# Reading a minibinder's interface with a phage tail protein

The starting design is a helical minibinder of 94 residues that lays its fifth helix across its target, a phage tail protein or possibly one domain of it.

Target sequence: MTMDILKGLLLINGVDVFVDYGAFLAEEKAGDTKNYSALLKPPSAKPHTAVSFREKDGEKLPDALLPAWEARDVTLQFAIIAADRAQFLSRYSSFLKFLKAGNKGWLTINPPELGRSYRMYYKDCTDYTQLTDFGGEVIAKFSVKFREPVPSL

Starting binder sequence: QKKEFKDLKKSLRKVFKELIKFLNKDFAKELEEVMELIDKDLAGFIEAFDKFLEKIAKNEKEKKALARFQSHIQQAIIYARALEALLKKEKKKQ

Here is the predicted structure of the unmutated complex.
């Protein structure tokens, strides 16, 4: 049986990553919203240019400030489910290759429930945890770090 | 291993109780019946839960209701599959 309820939850470059790779956004605990929190967290403001004189308190800034957003890293937590070891290794490898390749390196990350897309690129994969052994159905979790160089609010 | 079964069953029951709150009356009752199998017939539980998920996936209204609580559904699937893997591993040792 396919896990049809997991379909359509995350599109990356138009690809349903559950359909193609068995991948979906997962949380540490039921009720957690860490993935959506990571995506929705506002970017930091760039520091303003300021001058600090040793003989004066504080700092001096221009009358007009030109605010801008910092680039940001976004870490998303994934799980992959596969029927056996061979399928898991294929899905895991293919998913990471897909994220690295993107469309000329770019990823349009679209969780439809949020009604918006994020333009990012793959940076790193960490925190691998295998929840079952390779003797049967394989489940693993891992985190992927992306960078959004121009945040869109 | 016996502790692993107990922990997964406890986590799964907790998630199911939360999910039941979001389902309509008929699906909530069905999930309660599925949850009761966790302690009685674990193989039957796995089959019943898979069939329940198939029914939900075909019901667009309930699928949308559960999409708001994706982490609950995802954790239920993960725990159920982990239980299935432990069950298969236990049978191979016999």
């Amino acid at each position: 049986m396919t896990m049809d309820i997991l379909k359509g939850l995350l599109l990356i470059n138009g690809v349903d990553v559950f359909v193609d790779y068995g991948a979906f956004l997962a949380e540490e605990k039921a009720g957690d919203t860490k993935n959506y929190s990571a995506l929705l967290k506002p970017p930091s403001a760039k520091p303003h240019t300021a001058v600090s004189f040793r003989e004066k308190d504080g700092e001096k800034l221009p009358d007009a400030l030109l605010p801008a957003w910092e680039a940001r890293d976004v870490t998303l937590q994934f799980a992959i489910i596969a029927a056996d070891r061979a399928q898991f290794l294929s899905r895991y490898s293919s998913f990471l290759k897909f994220l690295k390749a993107g469309n000329k390196g770019w990823l349009t990350i679209n969780p439809p429930e949020l009604g918006r897309s994020y333009r990012m690129y793959y940076k790193d994969c960490t925190d691998y945890t295998q929840l079952t052994d390779f003797g049967g159905e394989v489940i693993a979790k891992f985190s992927v770090k992306f960078r959004e160089p121009v945040p869109s609010l | 291993q016996k502790k692993e079964f107990k922990d997964l069953k406890k986590s799964l029951r907790k998630v199911f109780k939360e999910l039941i709150k979001f389902l309509n009356k008929d699906f909530a009752k069905e999930l309660e019946e599925v949850m009761e199998l966790i302690d009685k017939d674990l193989a039957g539980f796995i089959e019943a839960f898979d069939k329940f998920l198939e029914k939900i996936a075909k019901n667009e209204k309930e699928k949308k209701a559960l999409a708001r609580f994706q982490s609950h559904i995802q954790q239920a699937i993960i725990y159920a599959r982990a239980l299935e893997a432990l069950l298969k591993k236990e049978k191979k040792k016999q």

The binder's I73 and I77 lie against a hydrophobic patch formed by the target's M3, I5 and L6, while the binder's Q74 and I78 cover the target's F24. The binder's S71, Q74 and Q75 hydrogen-bond to the target's backbone between L25 and D32. Farther along, the binder's R81 and K89 form salt bridges with the target's E137 and D133. Helix 3 adds contacts near the target's N-terminus.

All structures and binding effects here are computed estimates that only experiments could confirm. Each design places substitutions in the binder and is compared with the incumbent, the best design so far.

## S71K

Is S71K predicted to outperform the starting design at binding? No, it underperforms.

S71, on helix 5, rests against the target's E27 and hydrogen-bonds to the backbone of G31 and D32. The lysine variant yields no reliable bound structure, so its contacts are unknown. Lysine might seem suited to this acidic loop, but it may be too long for a spot so close to the backbone.

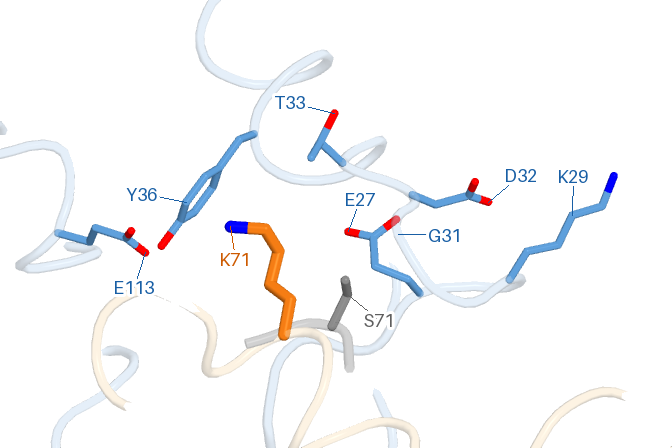
S71K near the target's E27, G31 and D32, with the old side chain in gray, the new one in orange and target residues in blue. These views use one predicted model apiece and draw its polar contacts as dashes; the description keeps to bonds found in a majority of the models.

## A85H

Where does A85H stand against the incumbent in predicted binding? The two are level.

A85, later on helix 5, touches the target's T132. Histidine also reaches D133 and G136, hydrogen-bonding to D133 and the backbone of E137. These extra contacts bring no clear benefit, perhaps because polar groups must shed water to make them. The starting design stays.

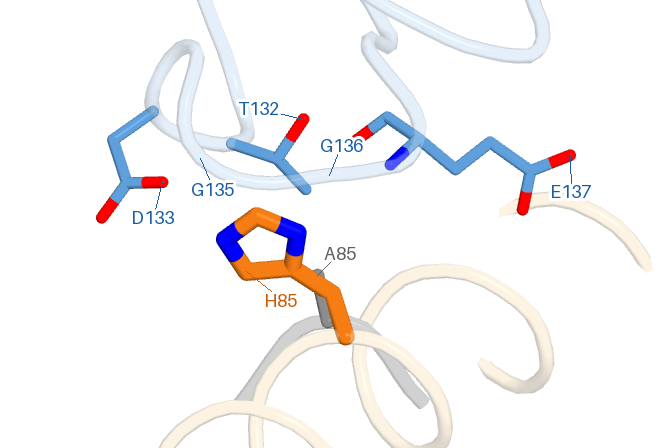
A85H beside the target's T132, D133, G136 and E137.

## L53A+K89M

Does L53A+K89M retain less predicted affinity than the incumbent? Yes, it retains less.

L53, on helix 3, only grazes the target's M1, M3 and I5, while K89 pairs with the target's D133. The variant cannot be placed on the target with confidence. Alanine removes hydrophobic bulk that may support the binder's fold, and methionine cannot form a salt bridge, so either could be responsible.

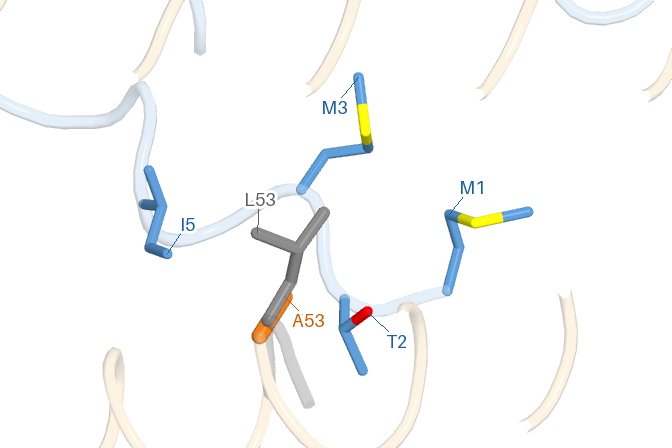
L53A near the target's M1, M3 and I5.

## E84Q

Is E84Q expected to enhance or reduce affinity? It is expected to do neither.

E84, on helix 5, puts a negative charge near the target's E137. Glutamine removes that repulsion and makes only faint contact. Elsewhere, the binder's Q70 and S71 lose their hydrogen bonds to the target's Y36 and D32 backbone, respectively. Neutralizing position 84 is not enough to displace the starting design.

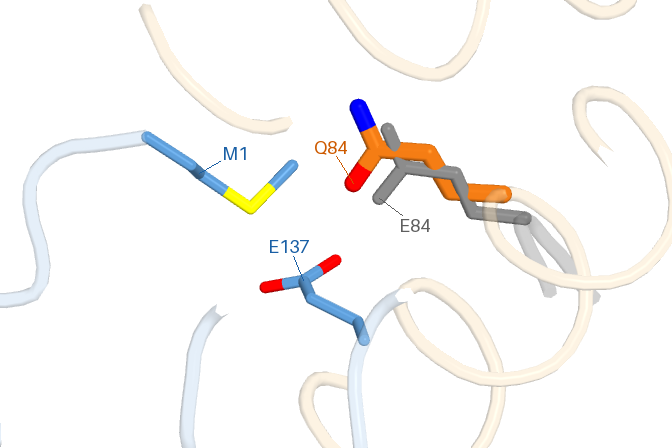
E84Q beside the target's E137.

## E84K+K88R

After E84K+K88R, does predicted binding go down? No, it goes up instead.

K84 reverses the charge beside the target's E137, though it hardly touches that residue in this model. K88, a turn along helix 5, has no consistent contact, whereas R88 lies against the target's G135 and G136 and hydrogen-bonds to the G135 backbone. The binder's K89 loses its salt bridge to D133, and its Q70 loses the bond to Y36.

Arginine's reach and a better charge match with this acidic loop could both contribute. The pair is carried forward as the new incumbent.

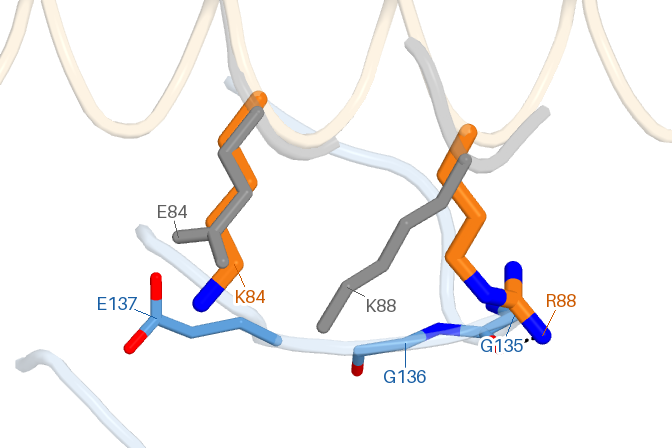
E84K+K88R by the target's G135, G136 and E137.

## Q74N

Is Q74N predicted to bind better than the incumbent? Yes, it outperforms it.

Asparagine keeps glutamine's contact with the target's F24 and its hydrogen bond to the L25 backbone, using a shorter side chain. Its neighbors on helix 5 adjust. Q70 trades a bond to the target's E113 for one to the I5 backbone, H72 meets G31, and Q75 bonds to the E27 backbone. The binder's S71 gives up its contacts with E27 and G31.

The shorter amide may let the helix settle more favorably. Q74N joins the incumbent.

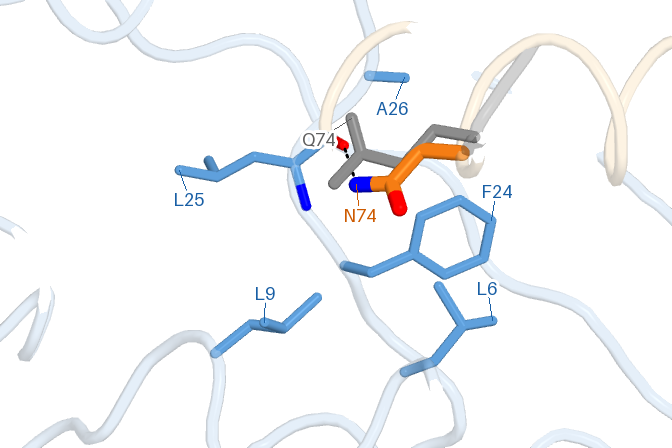
Q74N beside the target's F24 and L25.

## V15L+D50E

How does V15L+D50E compare with the incumbent in predicted binding? It falls far behind.

On helix 1, leucine turns V15's glancing contact with the target's A30 into a fuller one. On helix 3, glutamate loses D50's faint contact with the target's M3. Meanwhile, the binder's Q75 stops leaning on A30, and its R81 leaves the target's I81.

Leucine may crowd Q75, but these modest shifts do not clearly explain so large a drop.

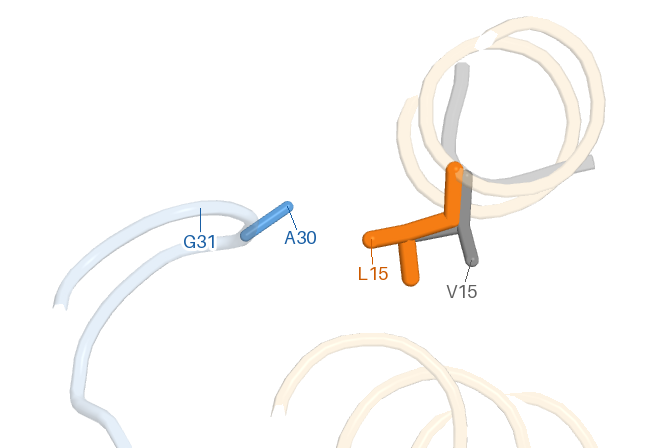
V15L near the target's A30 and G31.

## I78V+Y79E

Is I78V+Y79E predicted to have less affinity than the incumbent? Yes, it has less.

I78, in the middle of helix 5, covers the target's F24 and A79. The smaller valine keeps F24 but exchanges A79 for I139. The binder's Y79 hydrogen-bonds to the target's A30 backbone, whereas glutamate scarcely reaches that residue. The binder's R88 also loses contact with G136.

Reduced hydrophobic bulk, the missing bond and a new negative charge near an acidic loop are all plausible costs.

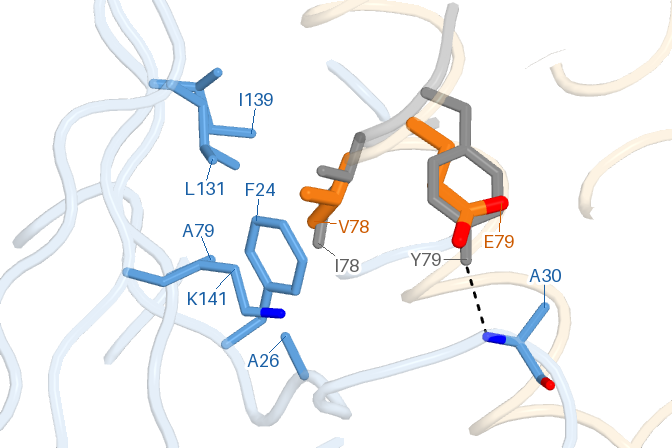
I78V+Y79E near the target's F24, A30, A79 and I139.

## E54M+I77A

Should E54M+I77A be expected to enhance or reduce affinity? It is expected to reduce it sharply.

E54, on helix 3, has no lasting contact, and methionine adds one with the target's T2. I77, on helix 5, nestles against the target's M3 and L6, but alanine only brushes M3. The binder's L53 now meets M3 and its S71 bonds to the D32 backbone, while its Q70 loses the bond to I5.

Uncovering the hydrophobic patch is the likeliest cause, although I77A is not tested alone.

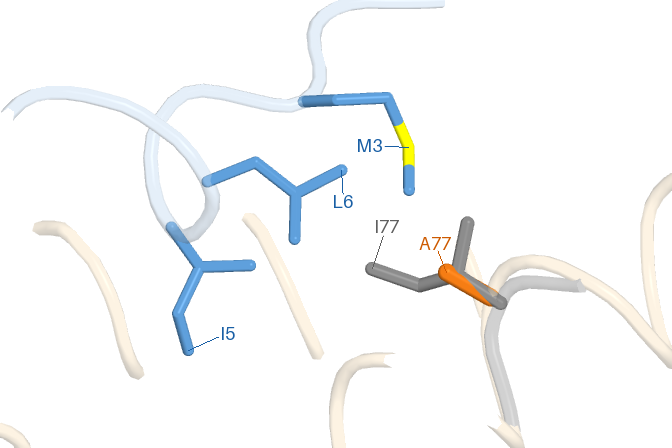
I77A facing the target's M3, I5 and L6.

## D50V+Q75K

With D50V+Q75K, does predicted binding go down? Yes, it drops steeply.

D50 lies at the fringe of the interface, by the target's M3. Q75 is more engaged, resting on the target's E27 and A30 and bonding to the E27 backbone. No dependable complex emerges for the variant. Lysine may fit this loop less well than an amide does, but valine could also disturb helix 3.

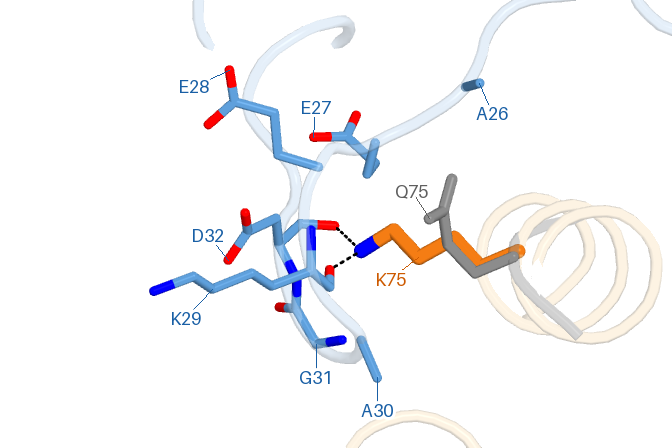
Q75K by the target's loop from A26 to D32.

## N74H+R81K

Is N74H+R81K predicted to outperform the incumbent? No, it underperforms by a wide margin.

Histidine preserves N74's contacts with the target's F24 and L25 and adds L6 and L9. Lysine keeps R81's salt bridge to the target's E137 and its contacts with I81 and I139, adding M3. Elsewhere, the binder's I56 and Q70 lose their contacts with I5 and its R88 leaves G136, while its K63, Q70 and S71 gain contacts with I5, E113 and E27, respectively.

The local contacts do not explain the loss. The bulkier ring may shift the helix, or lysine may be a poor stand-in for arginine's broad, flat tip.

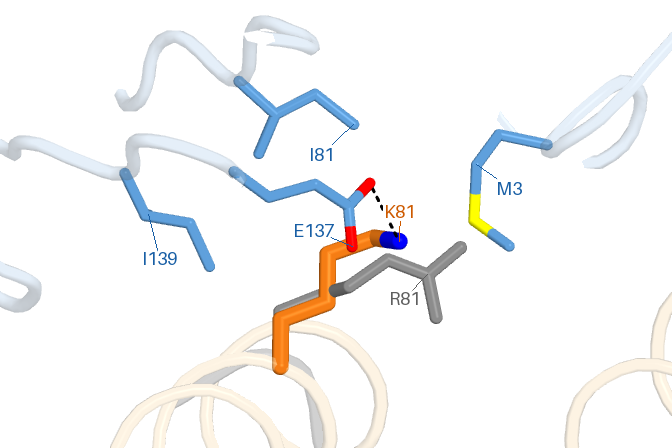
R81K among the target's M3, I81, E137 and I139.

## A57D+A85F

Where does A57D+A85F stand in predicted binding? It is level with the incumbent.

A57, on helix 3, touches the target's D4 and I5. Aspartate keeps only D4, placing like charges together. Phenylalanine at position 85 extends alanine's contact with the target's T132 to D133. The binder's I56 and R88 lose contact with I5 and G136, respectively.

Both sites may be tolerant, or opposing effects may cancel. The incumbent stays.

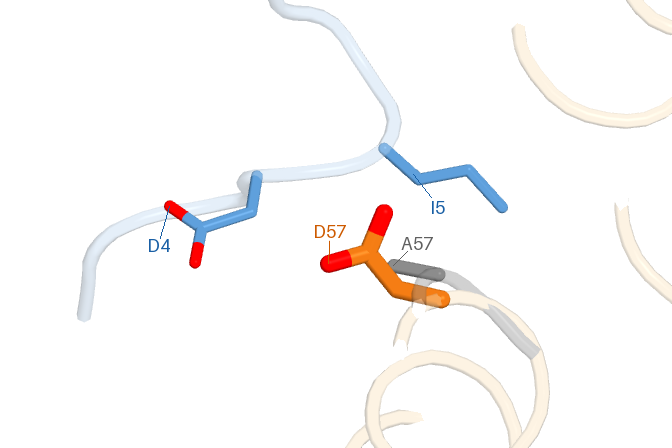
A57D beside the target's D4 and I5.

## A82V+A85D

Does A82V+A85D retain less predicted affinity than the incumbent? No, it holds more.

A82, on helix 5, only skims the target's T132 and I139, whereas valine settles against the hydrophobic L131. Aspartate at position 85 keeps the contact with the target's T132 but brings a negative charge near D133.

The added hydrophobic contact is the more natural explanation, especially as position 85 seems to accept varied side chains, but neither substitution is isolated. Both enter the incumbent.

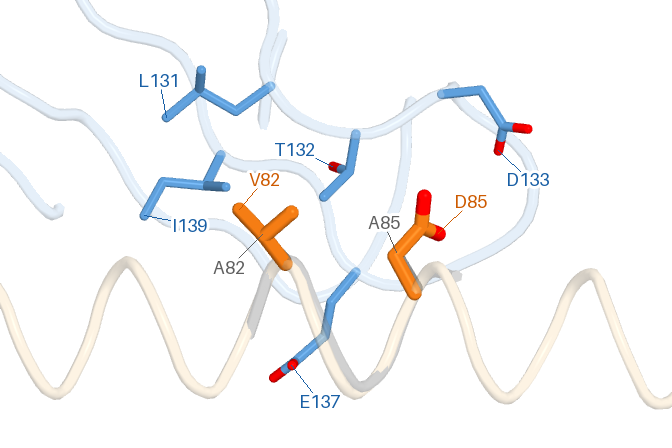
A82V+A85D next to the target's L131, T132 and D133.

## V15N+Q75N

Is V15N+Q75N expected to raise or lower affinity? It is expected to lower it.

Asparagine at position 15, like valine, hardly meets the target's A30. At position 75, it keeps the bond to the target's E27 backbone and adds one to K29, but loses glutamine's close fit against E27, K29 and A30. The binder's Y79 loses its bond to A30, while its R81 gains closer contact with E137.

Glutamine's length may matter here, though a polar residue at position 15 could also unsettle the fold.

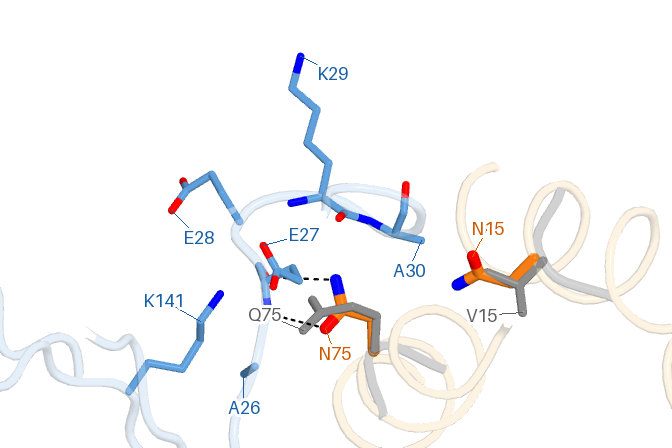
V15N+Q75N near the target's E27, K29 and A30.

## S11D+K63R

After S11D+K63R, does predicted binding fall? No, it stays level.

Position 11, on helix 1, makes no regular contact as either serine or aspartate. On helix 4, K63 just brushes the target's I5, while arginine rests against it and bonds to its backbone. This peripheral contact brings no clear gain, and neither substitution is kept.

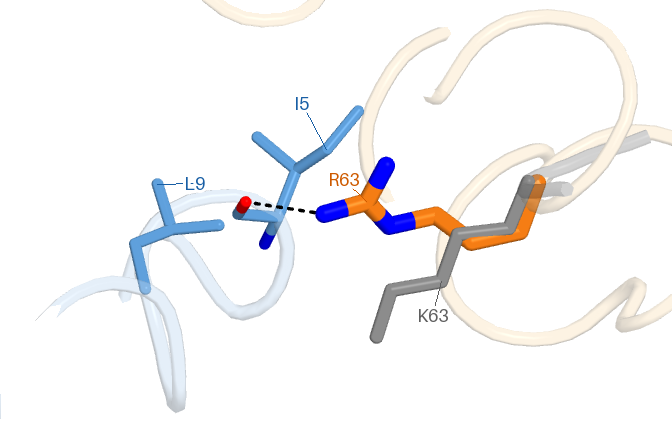
K63R near the target's I5 and L9.

## What the target wants from a binder

The best design overall carries Q74N+A82V+E84K+A85D+K88R. It is predicted to bind far better than the starting design, and its interface is modelled with confidence.

Final binder sequence: QKKEFKDLKKSLRKVFKELIKFLNKDFAKELEEVMELIDKDLAGFIEAFDKFLEKIAKNEKEKKALARFQSHINQAIIYARVLKDLLRKEKKKQ

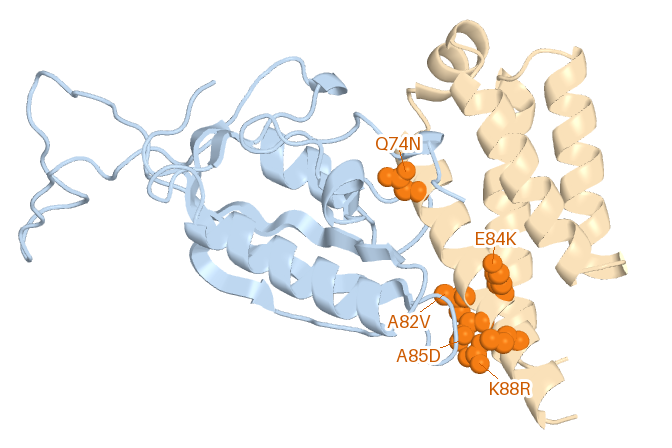
The final complex, with the target in pale blue, the binder in pale orange and side chains that differ from the start as orange spheres.

Helix 5 carries the interface. The predictions favor substantial hydrophobic side chains at binder positions 73, 77 and 78, covering the target's M3, I5, L6 and F24, and valine at 82 against L131. For bonds to the target's backbone, they favor a short asparagine at 74, a longer glutamine at 75 and tyrosine at 79, with a small serine retained at 71.

Near the target's acidic loop, they favor positive charge: in the final model, the binder's R81 and K84 pair with E137, and its R88 with D133. Position 85 appears permissive.

The predictions argue against lysine at 71. Less certainly, since these substitutions come in pairs, they discourage shrinking 77 or 78, enlarging 74, and replacing Q75, Y79 or R81. Designs that alter V15 or D50 also fare poorly, so positions with little target contact should not be assumed free to change.